The nanobody covered a largely acidic face of an 8-oxo-dGTP diphosphatase from Muribaculaceae, made up of one side of a helix, the strand that follows it and nearby loops. All structures and outcomes described here were computed, and none was checked by experiment.

Target sequence: MKRRKHYNVVAAVVEVDGKVLCMQRGTTRYSYTSHRWEFPGGKVEEGETPEQALHRELLEEMALDVEVHELLATVTHDYPDFTITLTAYRCTALTTAFTMREHASSRWLPWDKLPTLDWCAADKKLISGFSNTPSKL

Starting nanobody: QVQLQESGGGLVQAGGSLRLSCAASGSISSFDIVGWYRQAPGKQRELVAVIFIGKLYYADSVKGRFTISRDNAKNTVYLQMDSLRPEDTAVYYCNAYNSTPNSPSYWGQGTQVTVSS

Computed backbone of the complex, before any changes:
């Protein structure tokens, strides 16, 4: 019997001067996420609001502080070993300087260039949702 | 509307110490994120230290040397800077805001810290 973990994850779509911060994962436990691109974020922990989790994760992972704005999208994706519900918020950075403590690489890309990266599957679904939601523009 | 005012900057020799203060005109306890940032000439503004819901976060370059704290009774946020180095030379800014979406961010005017070799 397959035992499926389900993670609630928040992501920051950090926009500065019309460009969006993209982060590349290093080697991960699963081949389908290893070296793939994602928006920065992490799991919502017990007792946190999604916004609090987002601030905590960016501070812990990157020493990056952001202002959180509107919710952009929520997607659910079934990976082979777990399910993720990924909720993305538009953010603006208080600084552009940050430290990569968890990720292998980073890029700042215009919105229309986001599809050029090799995203994790859940993040790819988020990006597809952005192009179908013109009110965020 | 909250006004933030930094003090305690100045000239200090390498290895020395300074304590920066950030006084708020309104209640500082109403913000769940307070912190210190710095900007050196020709560099981007960077995070130095932040208090978020009782947890402390530091830039790697200052960890173990700098300590952020707050005194709600005095409505003030502090940055204790020990073992100062020339690369710590910058304008230091206090910042406060809430994690609630679309909440405005408040900045002080900045205080100069200069560390001589």
């Amino acid at each position: 019997m397959k035992r499926r973990k389900h993670y609630n994850v928040v992501a920051a779509v950090v926009e500065v001067d019309g460009k969006v911060l993209c982060m590349q994962r290093g080697t991960t436990r699963y081949s389908y996420t290893s070296h793939r691109w994602e928006f920065p974020g992490g799991k919502v922990e017990e007792g946190e609001t999604p916004e609090q989790a987002l601030h905590r994760e960016l501070l812990e992972e990157m020493a990056l502080d952001v202002e959180v704005h509107e919710l952009l999208a929520t997607v659910t994706h079934d990976y082979p070993d777990f399910t993720i519900t990924l909720t993305a918020y538009r953010c603006t950075a208080l600084t552009t300087a940050f430290t990569m403590r968890e990720h292998a690489s980073s890029r700042w890309l215009p919105w229309d260039k986001l599809p050029t990266l090799d995203w994790c599957a859940a993040d790819k679904k988020l990006i597809s949702g952005f192009s179908n939601t013109p009110s965020k523009l | 509307q909250v006004q933030l005012q930094e003090s305690g900057g100045g000239l200090v020799q390498a290895g020395g110490s300074l304590r920066l203060s950030c006084a708020a005109s309104g209640s500082i306890s109403s913000f769940d994120i307070v912190g210190w940032y710095r900007q050196a000439p020709g560099k981007q503004r960077e995070l130095v230290a932040v208090i978020f819901i009782g947890k402390l976060y530091y830039a790697d370059s200052v960890k173990g040397r700098f300590t952020i704290s707050r005194d709600n009774a005095k409505n003030t946020v502090y940055l204790q800077m020990d073992s100062l180095r020339p690369e710590d030379t910058a304008v230091y800014y206090c910042n406060a805001y809430n994690s609630t979406p679309n909440s405005p961010s408040y900045w002080g005017q900045g205080t100069q810290v200069t560390v001589s070799s």

Residues are numbered sequentially along each chain, not by an antibody scheme. At the start, CDR2 lay against the target helix from Q52 to E60, CDR3 reached from the helix to the strand around V68, and the framework met the target's loop residues D65, L94 to T96 and R101. Each mutant was made from, and compared with, the best design so far, called the incumbent.

The first substitution, Y97R, replaced a CDR3 tyrosine that packed against the target's H55, D65 and L94 and hydrogen-bonded to D65 and the V66 backbone. Predicted affinity rose sharply, and the mutant became the incumbent. Arginine kept the V66 bond and the L94 contact while forming a salt bridge with D65. A positive charge probably suited this acidic spot better than a neutral hydroxyl.

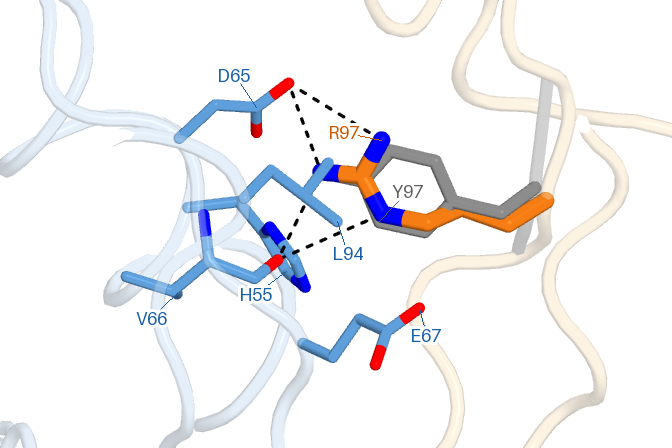
Y97R beside target H55, D65, V66, E67 and L94, with the old side chain gray, the new one orange and target residues blue. The close-ups each come from a single predicted structure, whose polar contacts are dashed; the text goes by what most predictions agree on, which may be fewer bonds.

In CDR2, Y57K exchanged a ring that rested on the target's L59 and E60 for a flexible cation. A large fall in predicted affinity followed. Lysine scarcely reached either residue and formed no salt bridge with E60, suggesting that packing mattered more here than charge.

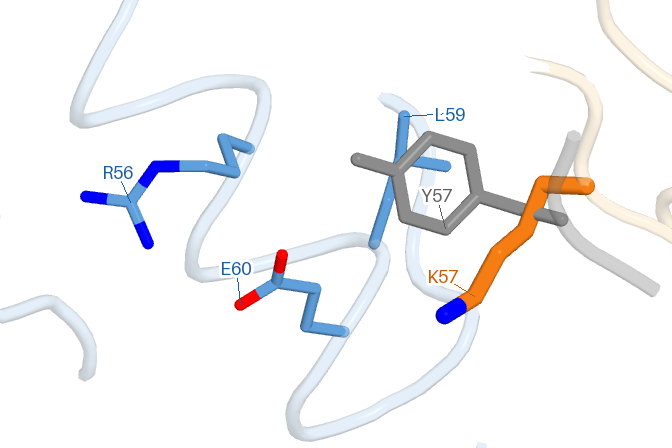
Y57K with target R56, L59 and E60.

P101D altered a CDR3 proline in contact with the target's E51, V68 and H69. Predicted affinity fell. The aspartate lost that packing and sat close to E51, where the two carboxylates presumably repelled each other.

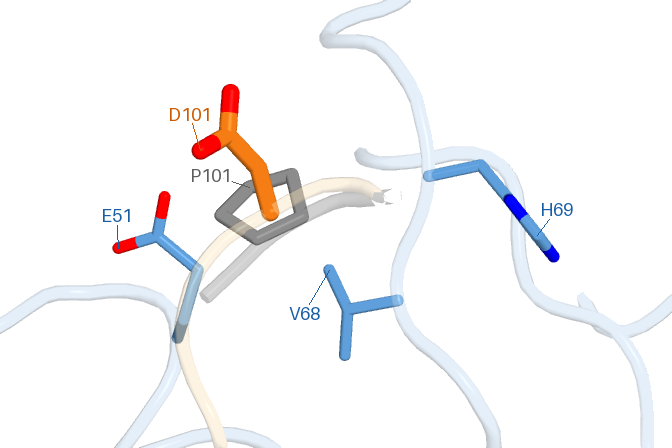
P101D with target E51, V68 and H69.

R97K+S99A+S105N changed the arginine paired with target D65, a serine against target H55 and a serine hydrogen-bonded to target E67. Together they lowered predicted affinity. Lysine held D65 and V66 but left L94, alanine only grazed the helix, and asparagine retained the E67 bond. This mutant alone could not show which change was responsible.

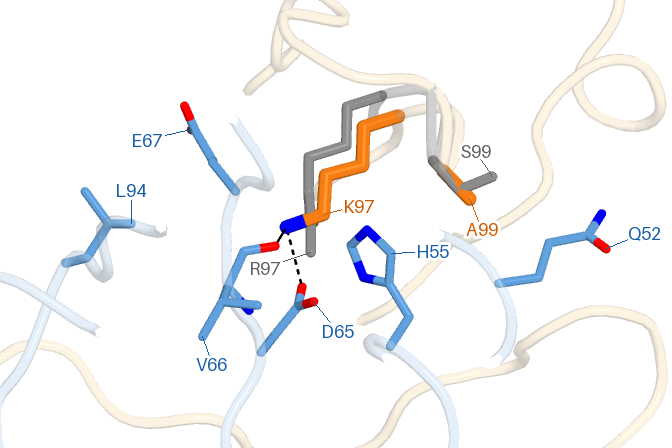
R97K and S99A with target Q52, H55, D65, V66, E67 and L94.

R97K was then made singly, again replacing the side chain that engaged the target's D65, V66 and L94. Predicted affinity was essentially unchanged, and arginine stayed. Lysine bridged both D65 and E67 and kept the V66 bond, perhaps offsetting its lost contact with L94. Either cation seemed to serve, which pointed to the other substitutions, or their combination, as the trouble in the triple mutant.

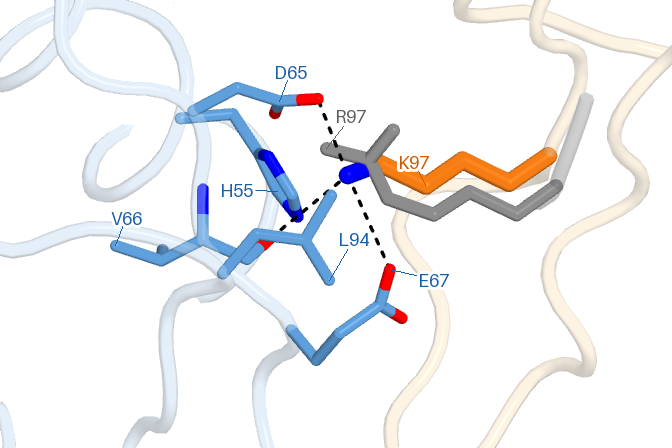
R97K with target H55, D65, V66, E67 and L94.

S99E put a longer, acidic side chain where serine touched the target's H55. Predicted affinity dropped steeply, and the complex could not be modelled with confidence. No new contacts could therefore be read, although crowding against the helix or repulsion from the nearby target E51 would be plausible.

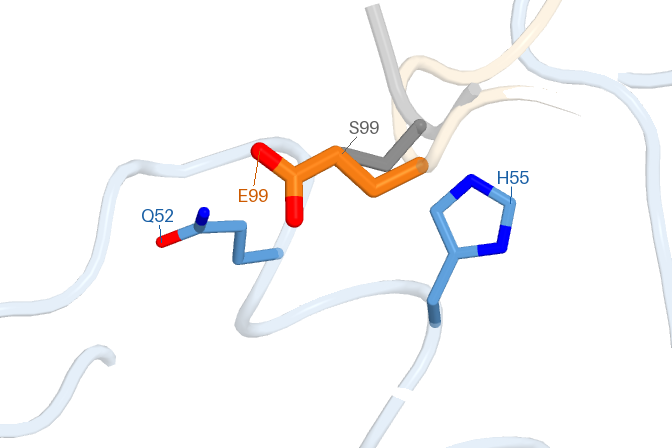
S99E laid onto the incumbent's pose, with target Q52 and H55.

P101A removed the proline ring that lay on the target's E51, V68 and H69. Predicted affinity rose, and the alanine was carried forward. It packed only against V68, but binder S99 gained a backbone hydrogen bond to target H55, and binder S105 now packed against target E67. Removing proline's constraint may have let the loop settle, without the charge that aspartate had brought.

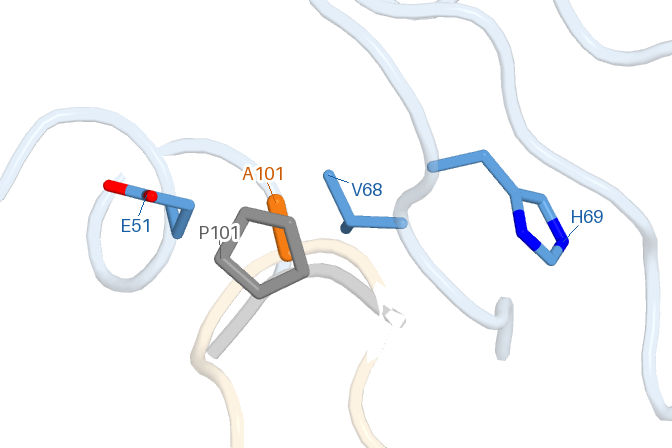
P101A with target E51, V68 and H69.

Y57V+S99F+S105E replaced the binder's contacts with target L59 and E60, with H55, and with E67, respectively. The result was a severe fall in predicted affinity, with no reliable binding geometry. A lost ring, added bulk against the helix and an acid beside E67 were all possible causes and could not be separated.

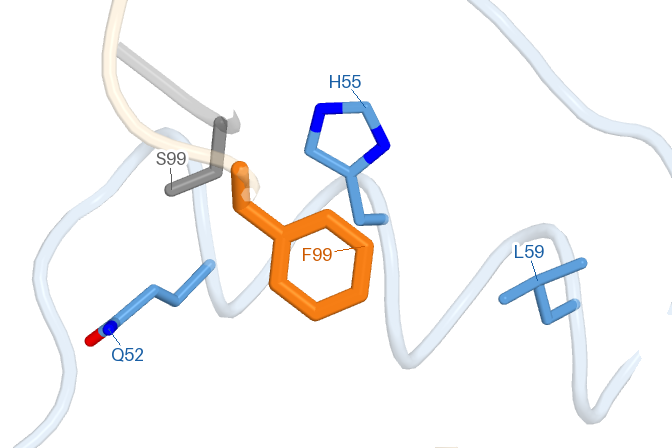
S99F, one of the three substitutions, with target Q52, H55 and L59.

S105N, now on its own, enlarged the CDR3 serine that packed against and hydrogen-bonded to the target's E67. Predicted affinity declined. Asparagine preserved both interactions, so the contacts did not explain the loss.

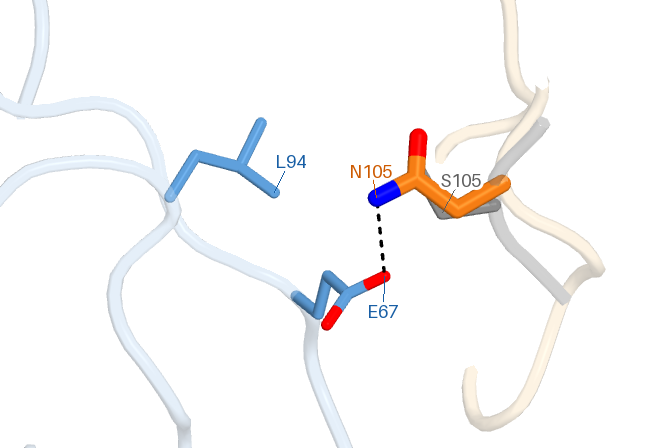
S105N with target E67 and L94.

Y57D placed a short acid where tyrosine covered the target's L59 and E60. Predicted affinity fell a long way. Aspartate made only marginal contact with L59, and binder S99 lost its hold on target H55. The leucine was probably left uncovered, with an unwelcome charge added in the vicinity of E60.

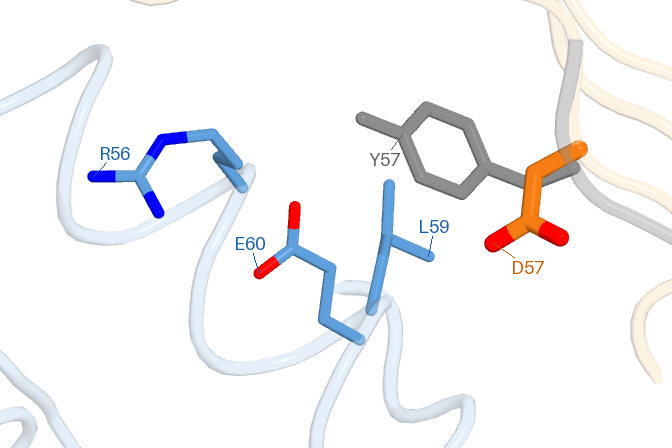
Y57D with target R56, L59 and E60.

Y57N tried a neutral amide in place of the same ring over target L59 and E60. Predicted affinity fell, though less than with aspartate. Asparagine still packed against L59 but not E60, consistent with a partial replacement of the ring's surface.

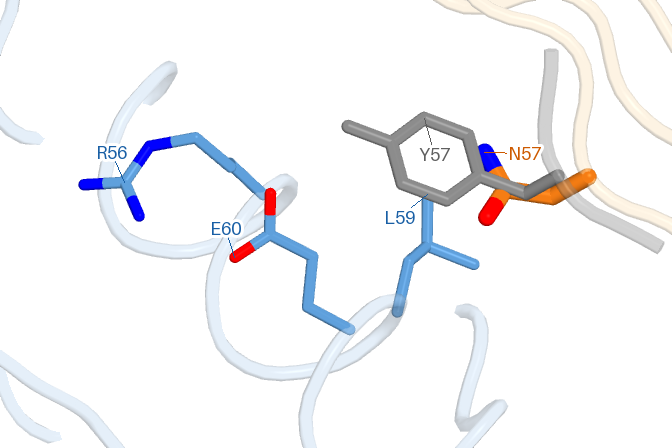
Y57N with target R56, L59 and E60.

Y57F removed only the hydroxyl from the tyrosine lying on target L59 and E60. There was no appreciable change in predicted affinity, and tyrosine was retained. Phenylalanine made both contacts, implying that the ring did the work.

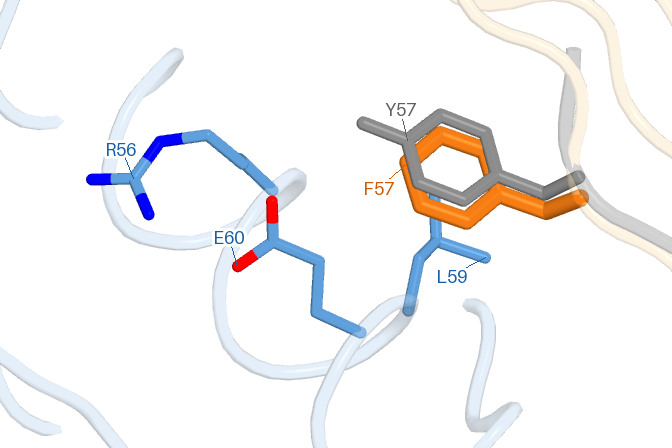
Y57F with target R56, L59 and E60.

F52H+I53V+T100S changed a CDR2 phenylalanine spanning the target's Q52, H55, R56 and L59, an isoleucine on target Q52, and a CDR3 threonine that just brushed target E51 and V68. With these, predicted affinity rose, giving a new incumbent. All three new residues kept their predecessors' contacts. Nearby, binder S99 shifted its packing from target H55 to E51 and Q52, and binder A101 gained a backbone hydrogen bond to E51. Slightly smaller side chains may have allowed a better seat on the helix, but no single substitution could be credited.

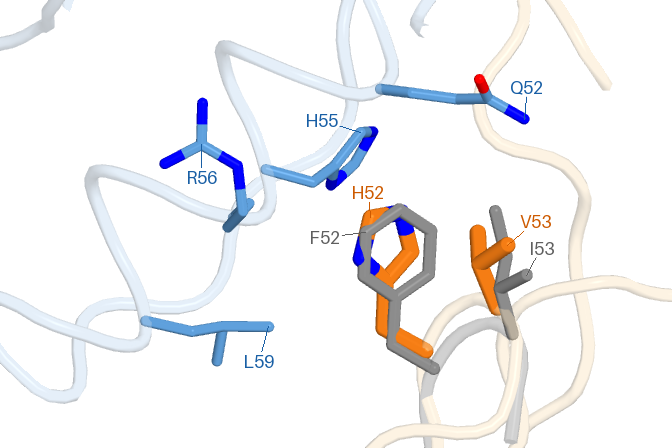
F52H and I53V with target Q52, H55, R56 and L59.

H52W enlarged the new histidine, which lay across the target's Q52, H55, R56 and L59. Predicted affinity fell heavily. Tryptophan kept three of those partners but lost Q52, and framework L47 parted from target D65. The double ring was probably too large for a site that had accepted two different single rings.

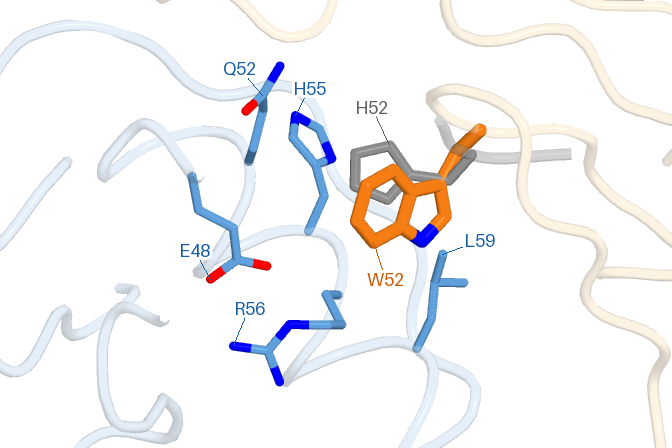
H52W with target E48, Q52, H55, R56 and L59.

R97L+S99E+N102E replaced the arginine on target D65, the serine against the helix, and an asparagine that touched target H69 and shared a backbone hydrogen bond with V68. Predicted affinity plunged, and no trustworthy pose emerged. The mutant removed a cation and added two acids opposite an acidic surface. S99E had been very damaging alone in an earlier design, so the cost of the other two remained unknown.

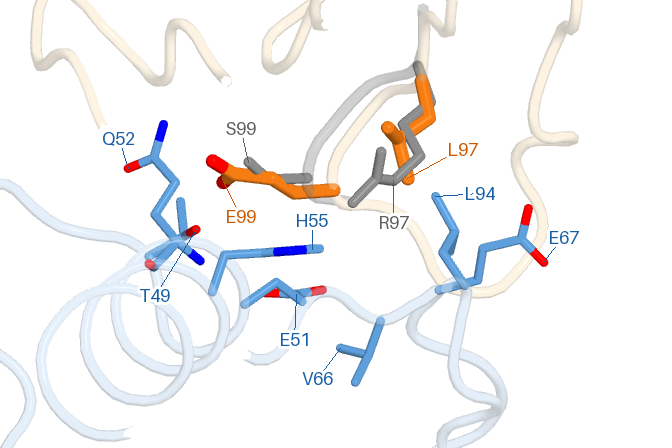
S99E and R97L laid onto the incumbent's pose, with target T49, E51, Q52, H55, V66, E67 and L94.

V53R+N95F+R97Q altered a valine on target Q52, an asparagine at the fringe of target L94 and the arginine paired with target D65. Here too predicted affinity fell greatly, and the binder's placement was uncertain. Glutamine could not supply the salt bridge, but the two bulkier residues may also have interfered.

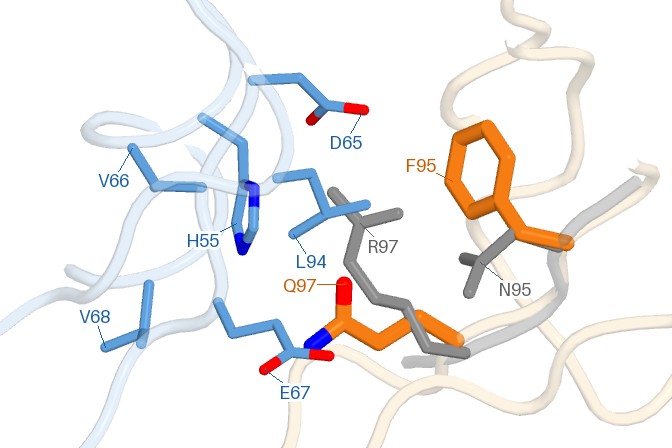
R97Q and N95F laid onto the incumbent's pose, with target H55, D65, V66, E67, V68 and L94.

Y57E returned to the tyrosine on target L59 and E60 with a longer acid. Predicted affinity went down. Glutamate packed against L59, which may explain why it cost less than aspartate had, but it brought like charge close to E60. Binder R97 also lost its bond to the target's V66 backbone.

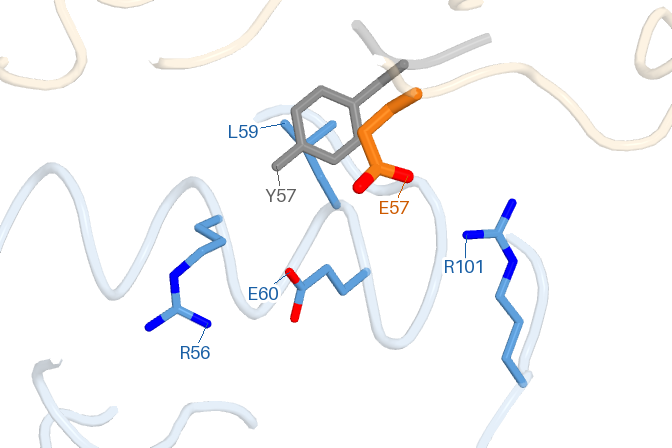
Y57E with target R56, L59, E60 and R101.

Y57W offered a larger aromatic in place of the ring on target L59 and E60. Predicted affinity suffered a large fall. Tryptophan packed against target L59 and A63 and hydrogen-bonded to the L59 backbone, but it left E60, while binder S99 and A101 lost their backbone bonds to the helix. Its bulk may have won local contacts at the expense of the fit of CDR3.

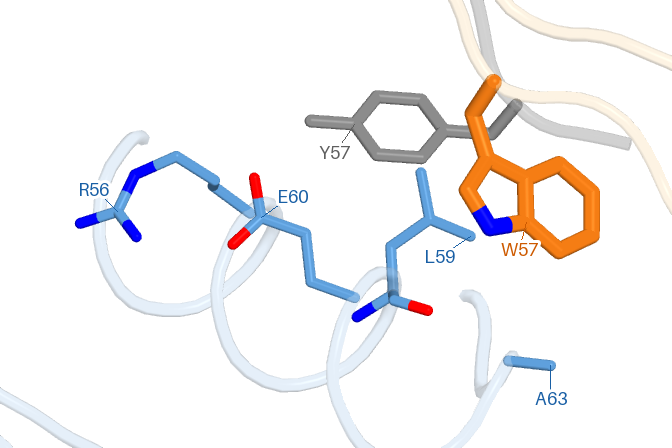
Y57W with target R56, L59, E60 and A63.

The best design overall thus carried F52H+I53V+Y97R+T100S+P101A. Its predicted affinity was far above that of the starting nanobody, and its interface was modelled with confidence.

Final nanobody: QVQLQESGGGLVQAGGSLRLSCAASGSISSFDIVGWYRQAPGKQRELVAVIHVGKLYYADSVKGRFTISRDNAKNTVYLQMDSLRPEDTAVYYCNARNSSANSPSYWGQGTQVTVSS

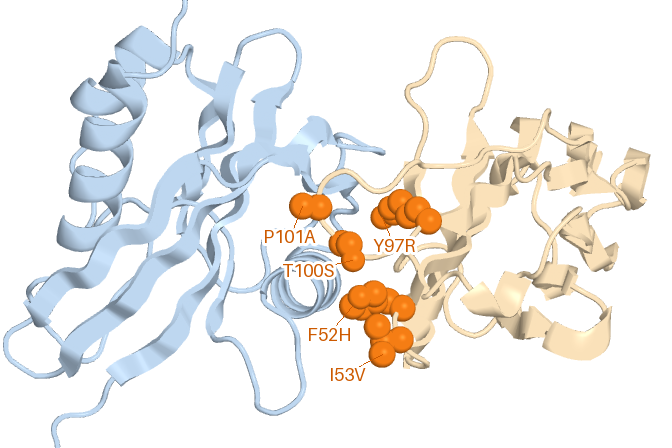
The final complex, with the target pale blue, the binder pale orange and side chains that differ from the start as orange spheres.

Taken together, the predictions favored a cation at binder position 97, arginine or lysine, to pair with target D65 and bond to the V66 backbone. Against the helix they favored single rings: tyrosine or phenylalanine at 57 over target L59 and E60, and histidine at 52, in company with V53 and S100. In CDR3 they favored small, uncharged residues, namely serine at 99 and 105 and alanine at 101. The final model also retained contacts never tested singly, including salt bridges from binder K55 and D60 to target E60 and R101, the backbone bond from binder N102 to target V68, and framework packing around target D65 and L94. The predictions disfavored acids at 57, 99 and 101, lysine or asparagine at 57, asparagine at 105, and tryptophan at either 52 or 57.